The target is the sugar fermentation stimulation protein homolog from Prochlorococcus marinus.

Target sequence: MLGSPLLTFPPLDEGILVKRYKRFLADVELVSGEIVTAHCANTGPMTGVLHPGGRVRIRHAPSPKRKLAWTWEQAEAPSAQGGLCWVGINTALANSLIRAAIEAGHLKQVLGPIAAIRAEVTYGSNRRSRIDLFLTPDANCSDTRPIYLEVKNTTWIEDSLALFPDTVTERGQKHLKELIGVLPESRAVLVPCLSRHDVQAFAPGDSADPRYGELFRLALTAGVEVIPCCFGFHLDKITWEGLRPTKTTQS

The binder is a nanobody (VHH), numbered sequentially along its chain and not by an antibody scheme.

Starting design: QVQLQESGGGLVQAGGSLRLSCAASGSNFIIIVMGWYRQAPGKEREFVAGINRGGITRYADSVKGRFTISRDNDTVYLQMNSLKPEDTAVYYCAALALDLGGRFELVLYWGQGTQVTVSS

The site is mainly helical. One stretch of the target presents Lys177 and Ile180, and another runs from Glu214 to Ala222, mixing charged and nonpolar side chains. The binder meets it with all three complementarity-determining regions (CDRs) and the framework residues Tyr37, Phe47 and Trp110. All structures and outcomes here are model predictions, untested by experiment.

## Candidate 1: G50S

With G50S, predicted binding drops sharply from that of the starting design. The binder's Gly50, in CDR2, only grazes the target's Thr221, and with serine there the model finds no reliable pose. Glycine has no side chain, so even a small addition may crowd this spot.

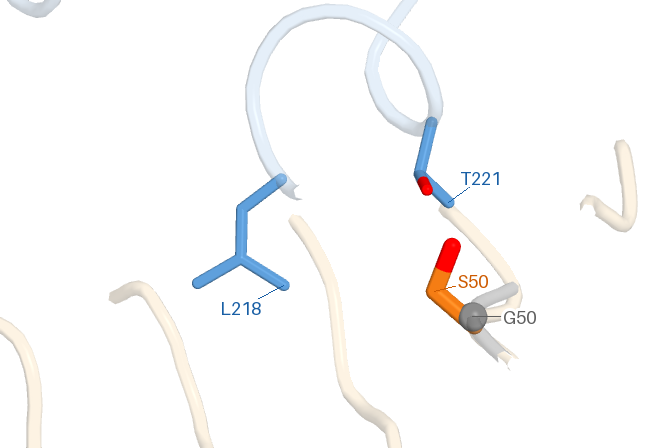
G50S is overlaid on the earlier pose near target Leu218 and Thr221, with the old side chain gray, the new one orange and target residues blue. Each close-up shows one of several predicted models, with close polar atoms joined by dashes; the text goes by what most predictions agree on, which may be fewer bonds.

## Candidate 2: G50Q

Under G50Q, computed affinity falls far below that of the starting design. Glutamine puts a longer polar side chain where Gly50 brushes the target's Thr221, and again no convincing complex emerges. Both substitutions offer hydrogen-bonding groups, but space seems to matter more here.

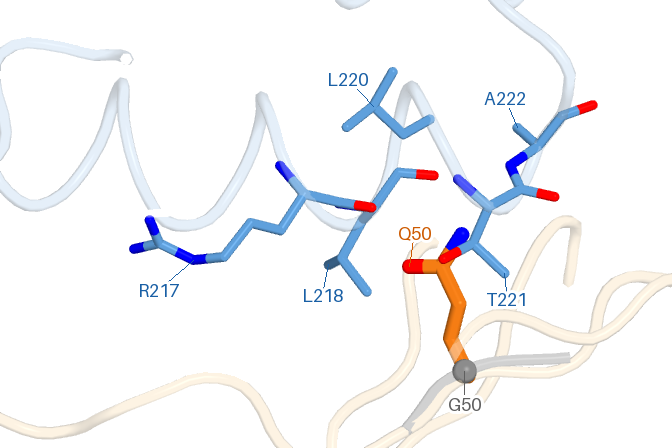
G50Q is overlaid on the earlier pose near target Arg217, Leu218, Leu220, Thr221 and Ala222.

## Candidate 3: I32L/V33F

I32L/V33F is a large loss for predicted binding. In the starting CDR1, Ile32 lightly touches the target's Ile180, while Val33 nestles against its Leu218, Thr221 and Ala222. The candidate has no dependable pose. A phenyl ring may be too big for the space valine fills, but the effects of the two substitutions cannot be separated.

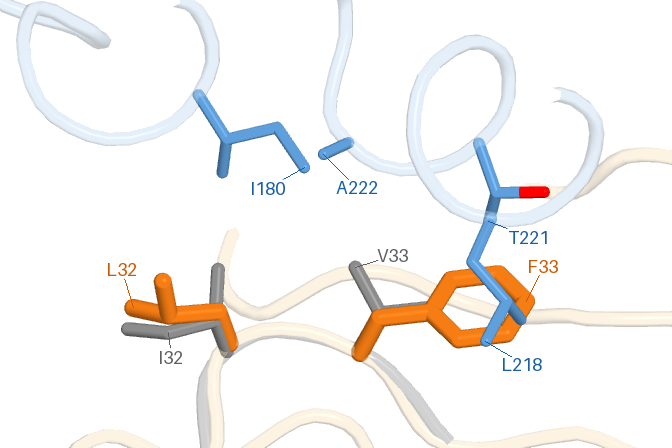
I32L/V33F is overlaid on the earlier pose near target Ile180, Leu218, Thr221 and Ala222.

## Candidate 4: L106F

L106F seems to hurt modelled binding badly. The binder's Leu106, in CDR3, rests against the target's Lys177 and Ile180, whereas the phenylalanine version cannot be placed with confidence. Both residues are hydrophobic, which suggests that the trouble lies in the size or flat shape of the ring. The starting design remains the best design so far.

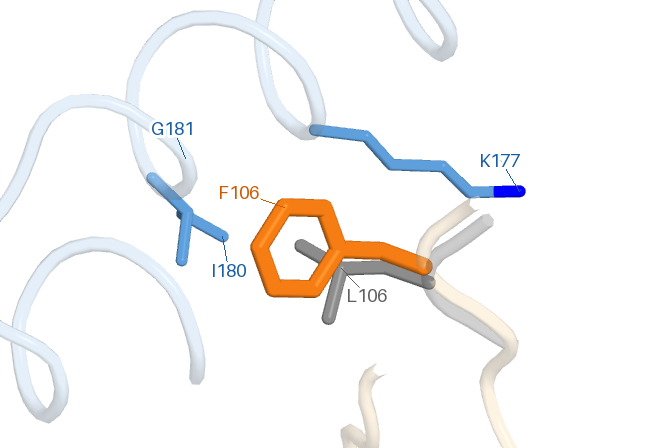
L106F is shown with target Lys177, Ile180 and Gly181.

## Candidate 5: I56G/L108I

With I56G/L108I, predicted binding goes up. In CDR2, Ile56 makes only marginal contact with the target's Thr221, and glycine makes no lasting contact at all. In CDR3, Ile108 lies against the target's Leu215 and Leu218 as leucine did, keeping a nonpolar side chain on a nonpolar patch. Elsewhere, the backbone of the binder's Leu106 gains a hydrogen bond to the target's Lys177.

The loops may settle more favorably, though this candidate cannot show which substitution is responsible. It becomes the best design so far, and both substitutions are carried forward.

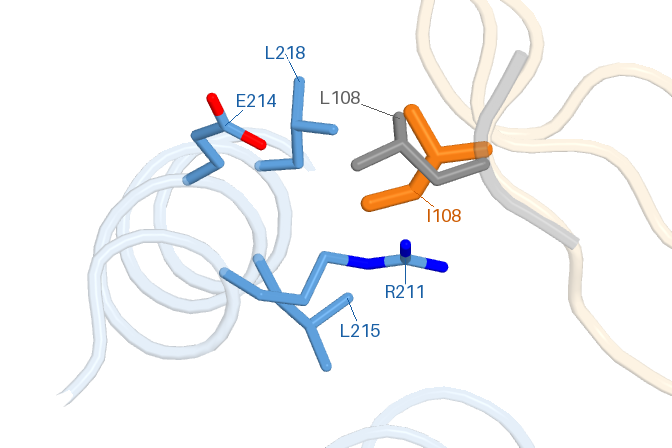
L108I is shown with target Arg211, Glu214, Leu215 and Leu218.

## Candidate 6: I31L

Under I31L, computed affinity holds about level with the best design so far. Neither isoleucine nor leucine at this CDR1 position keeps in touch with the target, so exchanging these isomers probably leaves the interface undisturbed. Ile31 stays.

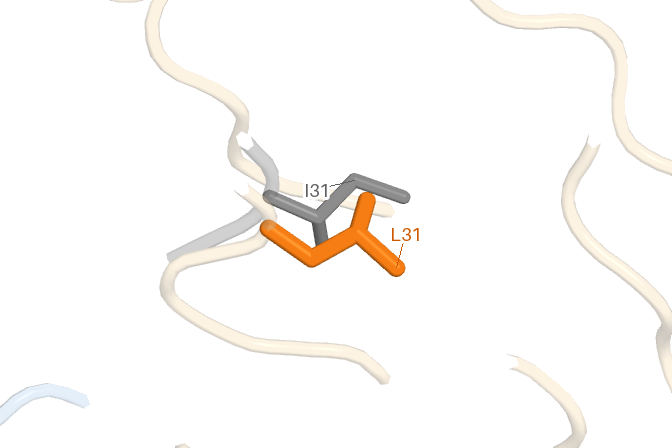
I31L is shown, with no target residue near enough to draw.

## Candidate 7: L106I

L106I is a gain for predicted binding. Leu106 touches the target's Lys177 and Ile180 and forms a backbone hydrogen bond to Lys177. Isoleucine still leans against Lys177 but gives up the hydrogen bond and the Ile180 contact. Meanwhile, the binder's Ile32 now sits against Ile180.

Isoleucine branches closer to the backbone than leucine does, and its shape may let CDR1 and CDR3 share this surface better. The hydrogen bond, at least, appears dispensable. L106I joins I56G/L108I in the best design so far.

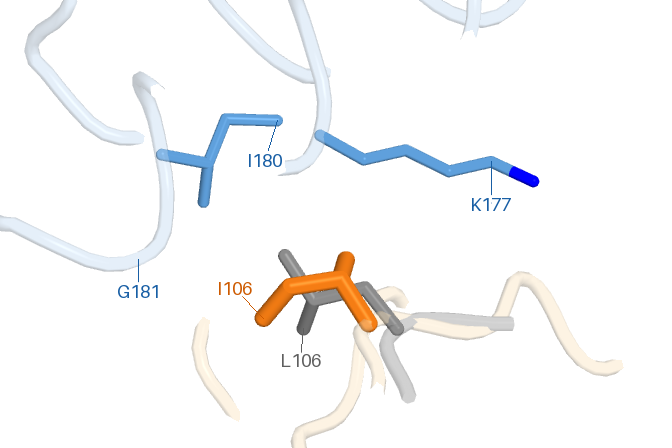
L106I is shown with target Lys177, Ile180 and Gly181.

## Candidate 8: N52S

N52S seems to weaken modelled binding greatly compared with the best design so far. Asn52, in the binder's CDR2, forms a hydrogen bond to the backbone of the target's Thr221. Serine still touches that residue but does not make the bond. Its shorter side chain probably cannot put a polar group where the asparagine amide sits.

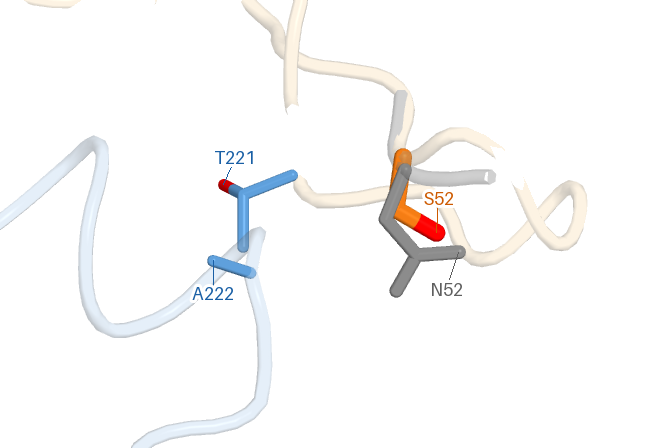
N52S is shown with target Thr221 and Ala222.

## Candidate 9: N52T

With N52T, predicted binding goes down steeply. Threonine also touches the target's Thr221 without the backbone hydrogen bond, and the binder adopts a different pose. Its hydroxyl reaches no farther than that of serine. Together, the two candidates suggest that the length and geometry of the amide help fix the binder in place, so Asn52 stays.

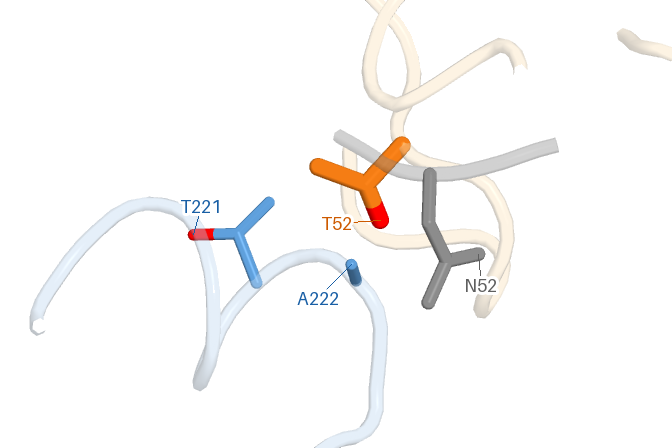
N52T is shown with target Thr221 and Ala222.

## Candidate 10: I32N/R58K

Under I32N/R58K, computed affinity falls well below that of the best design so far. Polar Asn32 hardly reaches the target's Ile180, against which Ile32 fits. In CDR2, Lys58 still lies along the target's Leu220 and Thr221 but lacks the hydrogen bond that Arg58 makes to the Leu220 backbone.

Lysine preserves the charge of arginine, though not its broad array of hydrogen-bond donors. Either substitution, or both, could account for the loss, and neither is kept.

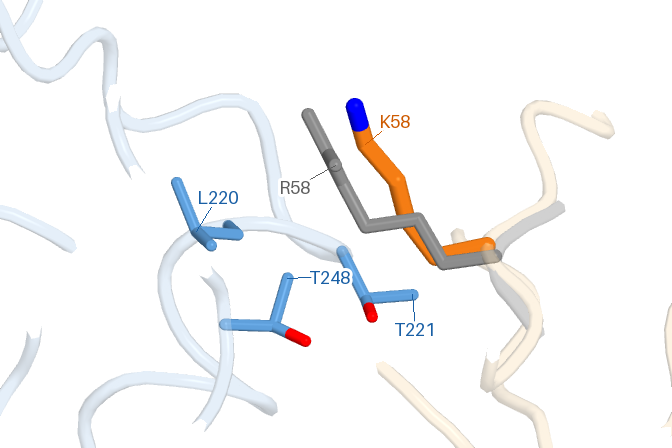
R58K is shown with target Leu220, Thr221 and Thr248.

## Candidate 11: L98T/R103G

L98T/R103G makes little difference to predicted binding. Neither CDR3 position has a persistent contact with the target before or after substitution. That may explain why replacing a hydrophobic residue and removing a positive charge have so little net effect. The best design so far is unchanged.

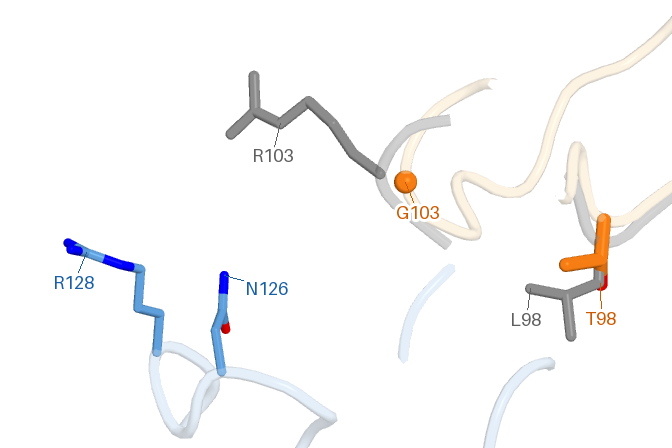
L98T/R103G is shown with target Asn126 and Arg128.

## Candidate 12: I108L

I108L seems not to matter much for modelled binding. Restoring the original leucine keeps the contact with the target's Leu215 but loses that with Leu218. A salt bridge between the binder's framework Arg45 and the target's Glu214 also disappears, as does the contact between binder Leu96 and target Ile180.

These losses do not explain the level outcome. Either isomer appears acceptable here, which hints that I56G contributed to the gain in candidate 5, although position 106 has changed since then. Ile108 is retained.

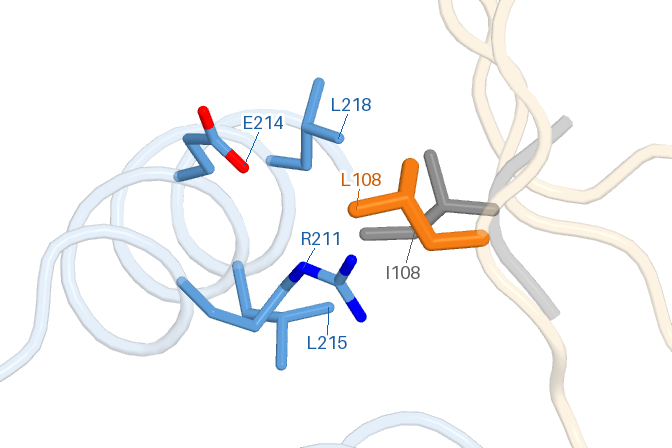
I108L is shown with target Arg211, Glu214, Leu215 and Leu218.

## Candidate 13: I31L

With I31L, now in a design that carries Ile106, predicted binding stays about the same. As before, neither side chain engages the target consistently, and the substitution is not adopted.

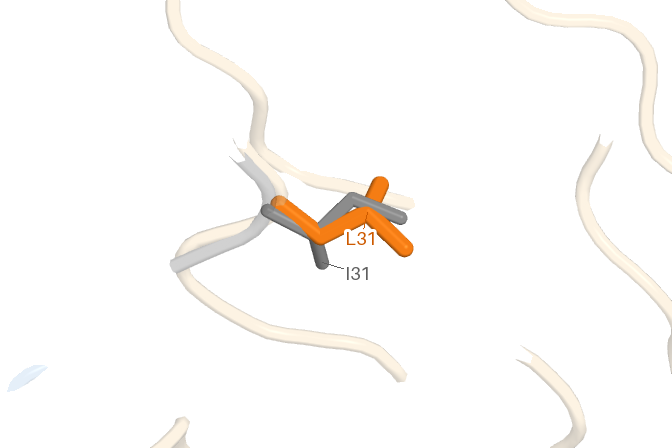
I31L is shown, with no target residue within drawing range.

## Candidate 14: L96M

Under L96M, computed affinity goes down relative to the best design so far. Leu96, in CDR3, spans the two stretches of the site by touching the target's Ile180 and Leu218. Methionine reaches both as well, but the binder's Ile32 loses its contact with Ile180. The longer, more flexible side chain may disturb the fit of its neighbors, so leucine stays.

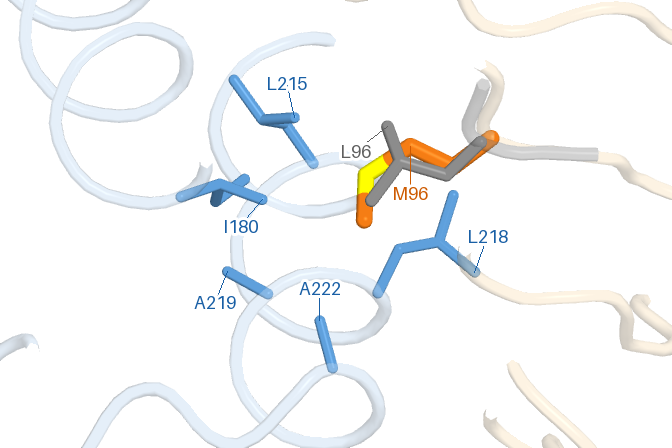
L96M is shown with target Ile180, Leu215, Leu218, Ala219 and Ala222.

## Candidate 15: G50F

G50F is a major loss for predicted binding. Where Gly50 skims the target's Thr221, phenylalanine finds no stable contact, and the binder takes up another pose. Small polar, long polar and aromatic replacements all fare much worse than glycine, consistent with a lack of room for a side chain or a need for glycine's backbone flexibility.

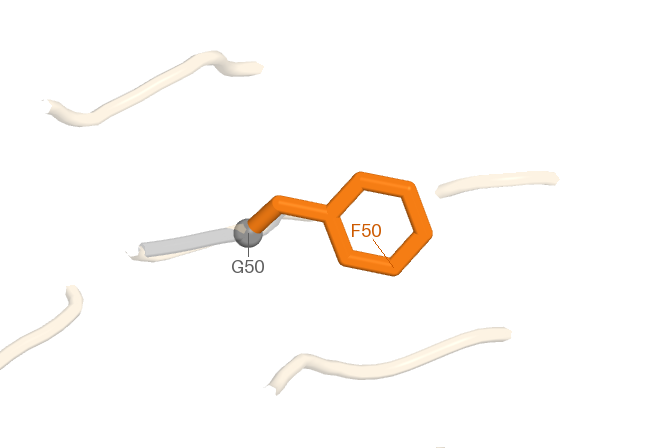
G50F is shown with the earlier binder overlaid on the new pose and no target residue close enough to draw.

## The resulting design

The best design overall is candidate 7, which carries I56G/L106I/L108I. It is predicted to bind far better than the starting design, with moderate confidence in the modelled interface.

Final sequence: QVQLQESGGGLVQAGGSLRLSCAASGSNFIIIVMGWYRQAPGKEREFVAGINRGGGTRYADSVKGRFTISRDNDTVYLQMNSLKPEDTAVYYCAALALDLGGRFEIVIYWGQGTQVTVSS

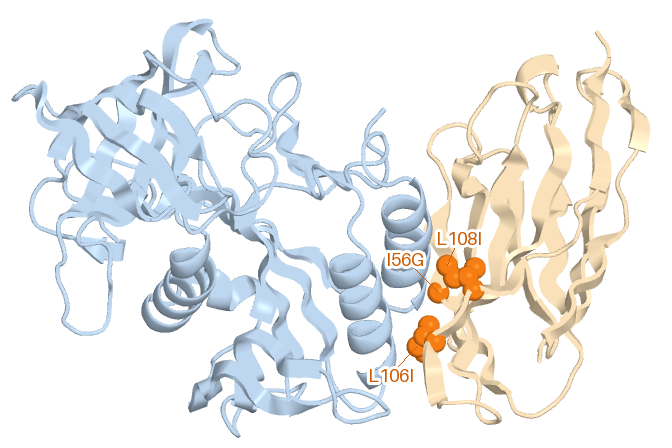
The whole final complex is shown with the target pale blue, the binder pale orange and the side chains that differ from the start as orange spheres.

## What this target wants from a binder

The predictions favor aliphatic side chains of the right shape over the nonpolar part of the site. The binder's Ile32 and Leu96 share the target's Ile180, Val33 meets Thr221 and Ala222, and Ile106 lies against Lys177. Ile108 covers Leu215 and Leu218, though leucine does about as well.

They also favor polar groups that reach the target's backbone: Asn52 for Thr221 and, less certainly, Arg58 for Leu220. In the framework, whose roles are not probed by substitution, Tyr37 hydrogen-bonds to the backbone of the target's Glu214, Arg45 pairs with its charge and Trp110 rests against it, while Phe47 contacts Arg217.

Glycine is preferred at binder position 50 and suits position 56, whereas the substitutions tried at 31, 98 and 103 make little difference. The predictions argue against adding a side chain at 50, serine or threonine at 52, methionine at 96, phenylalanine at 106, and the pairs I32L/V33F and I32N/R58K.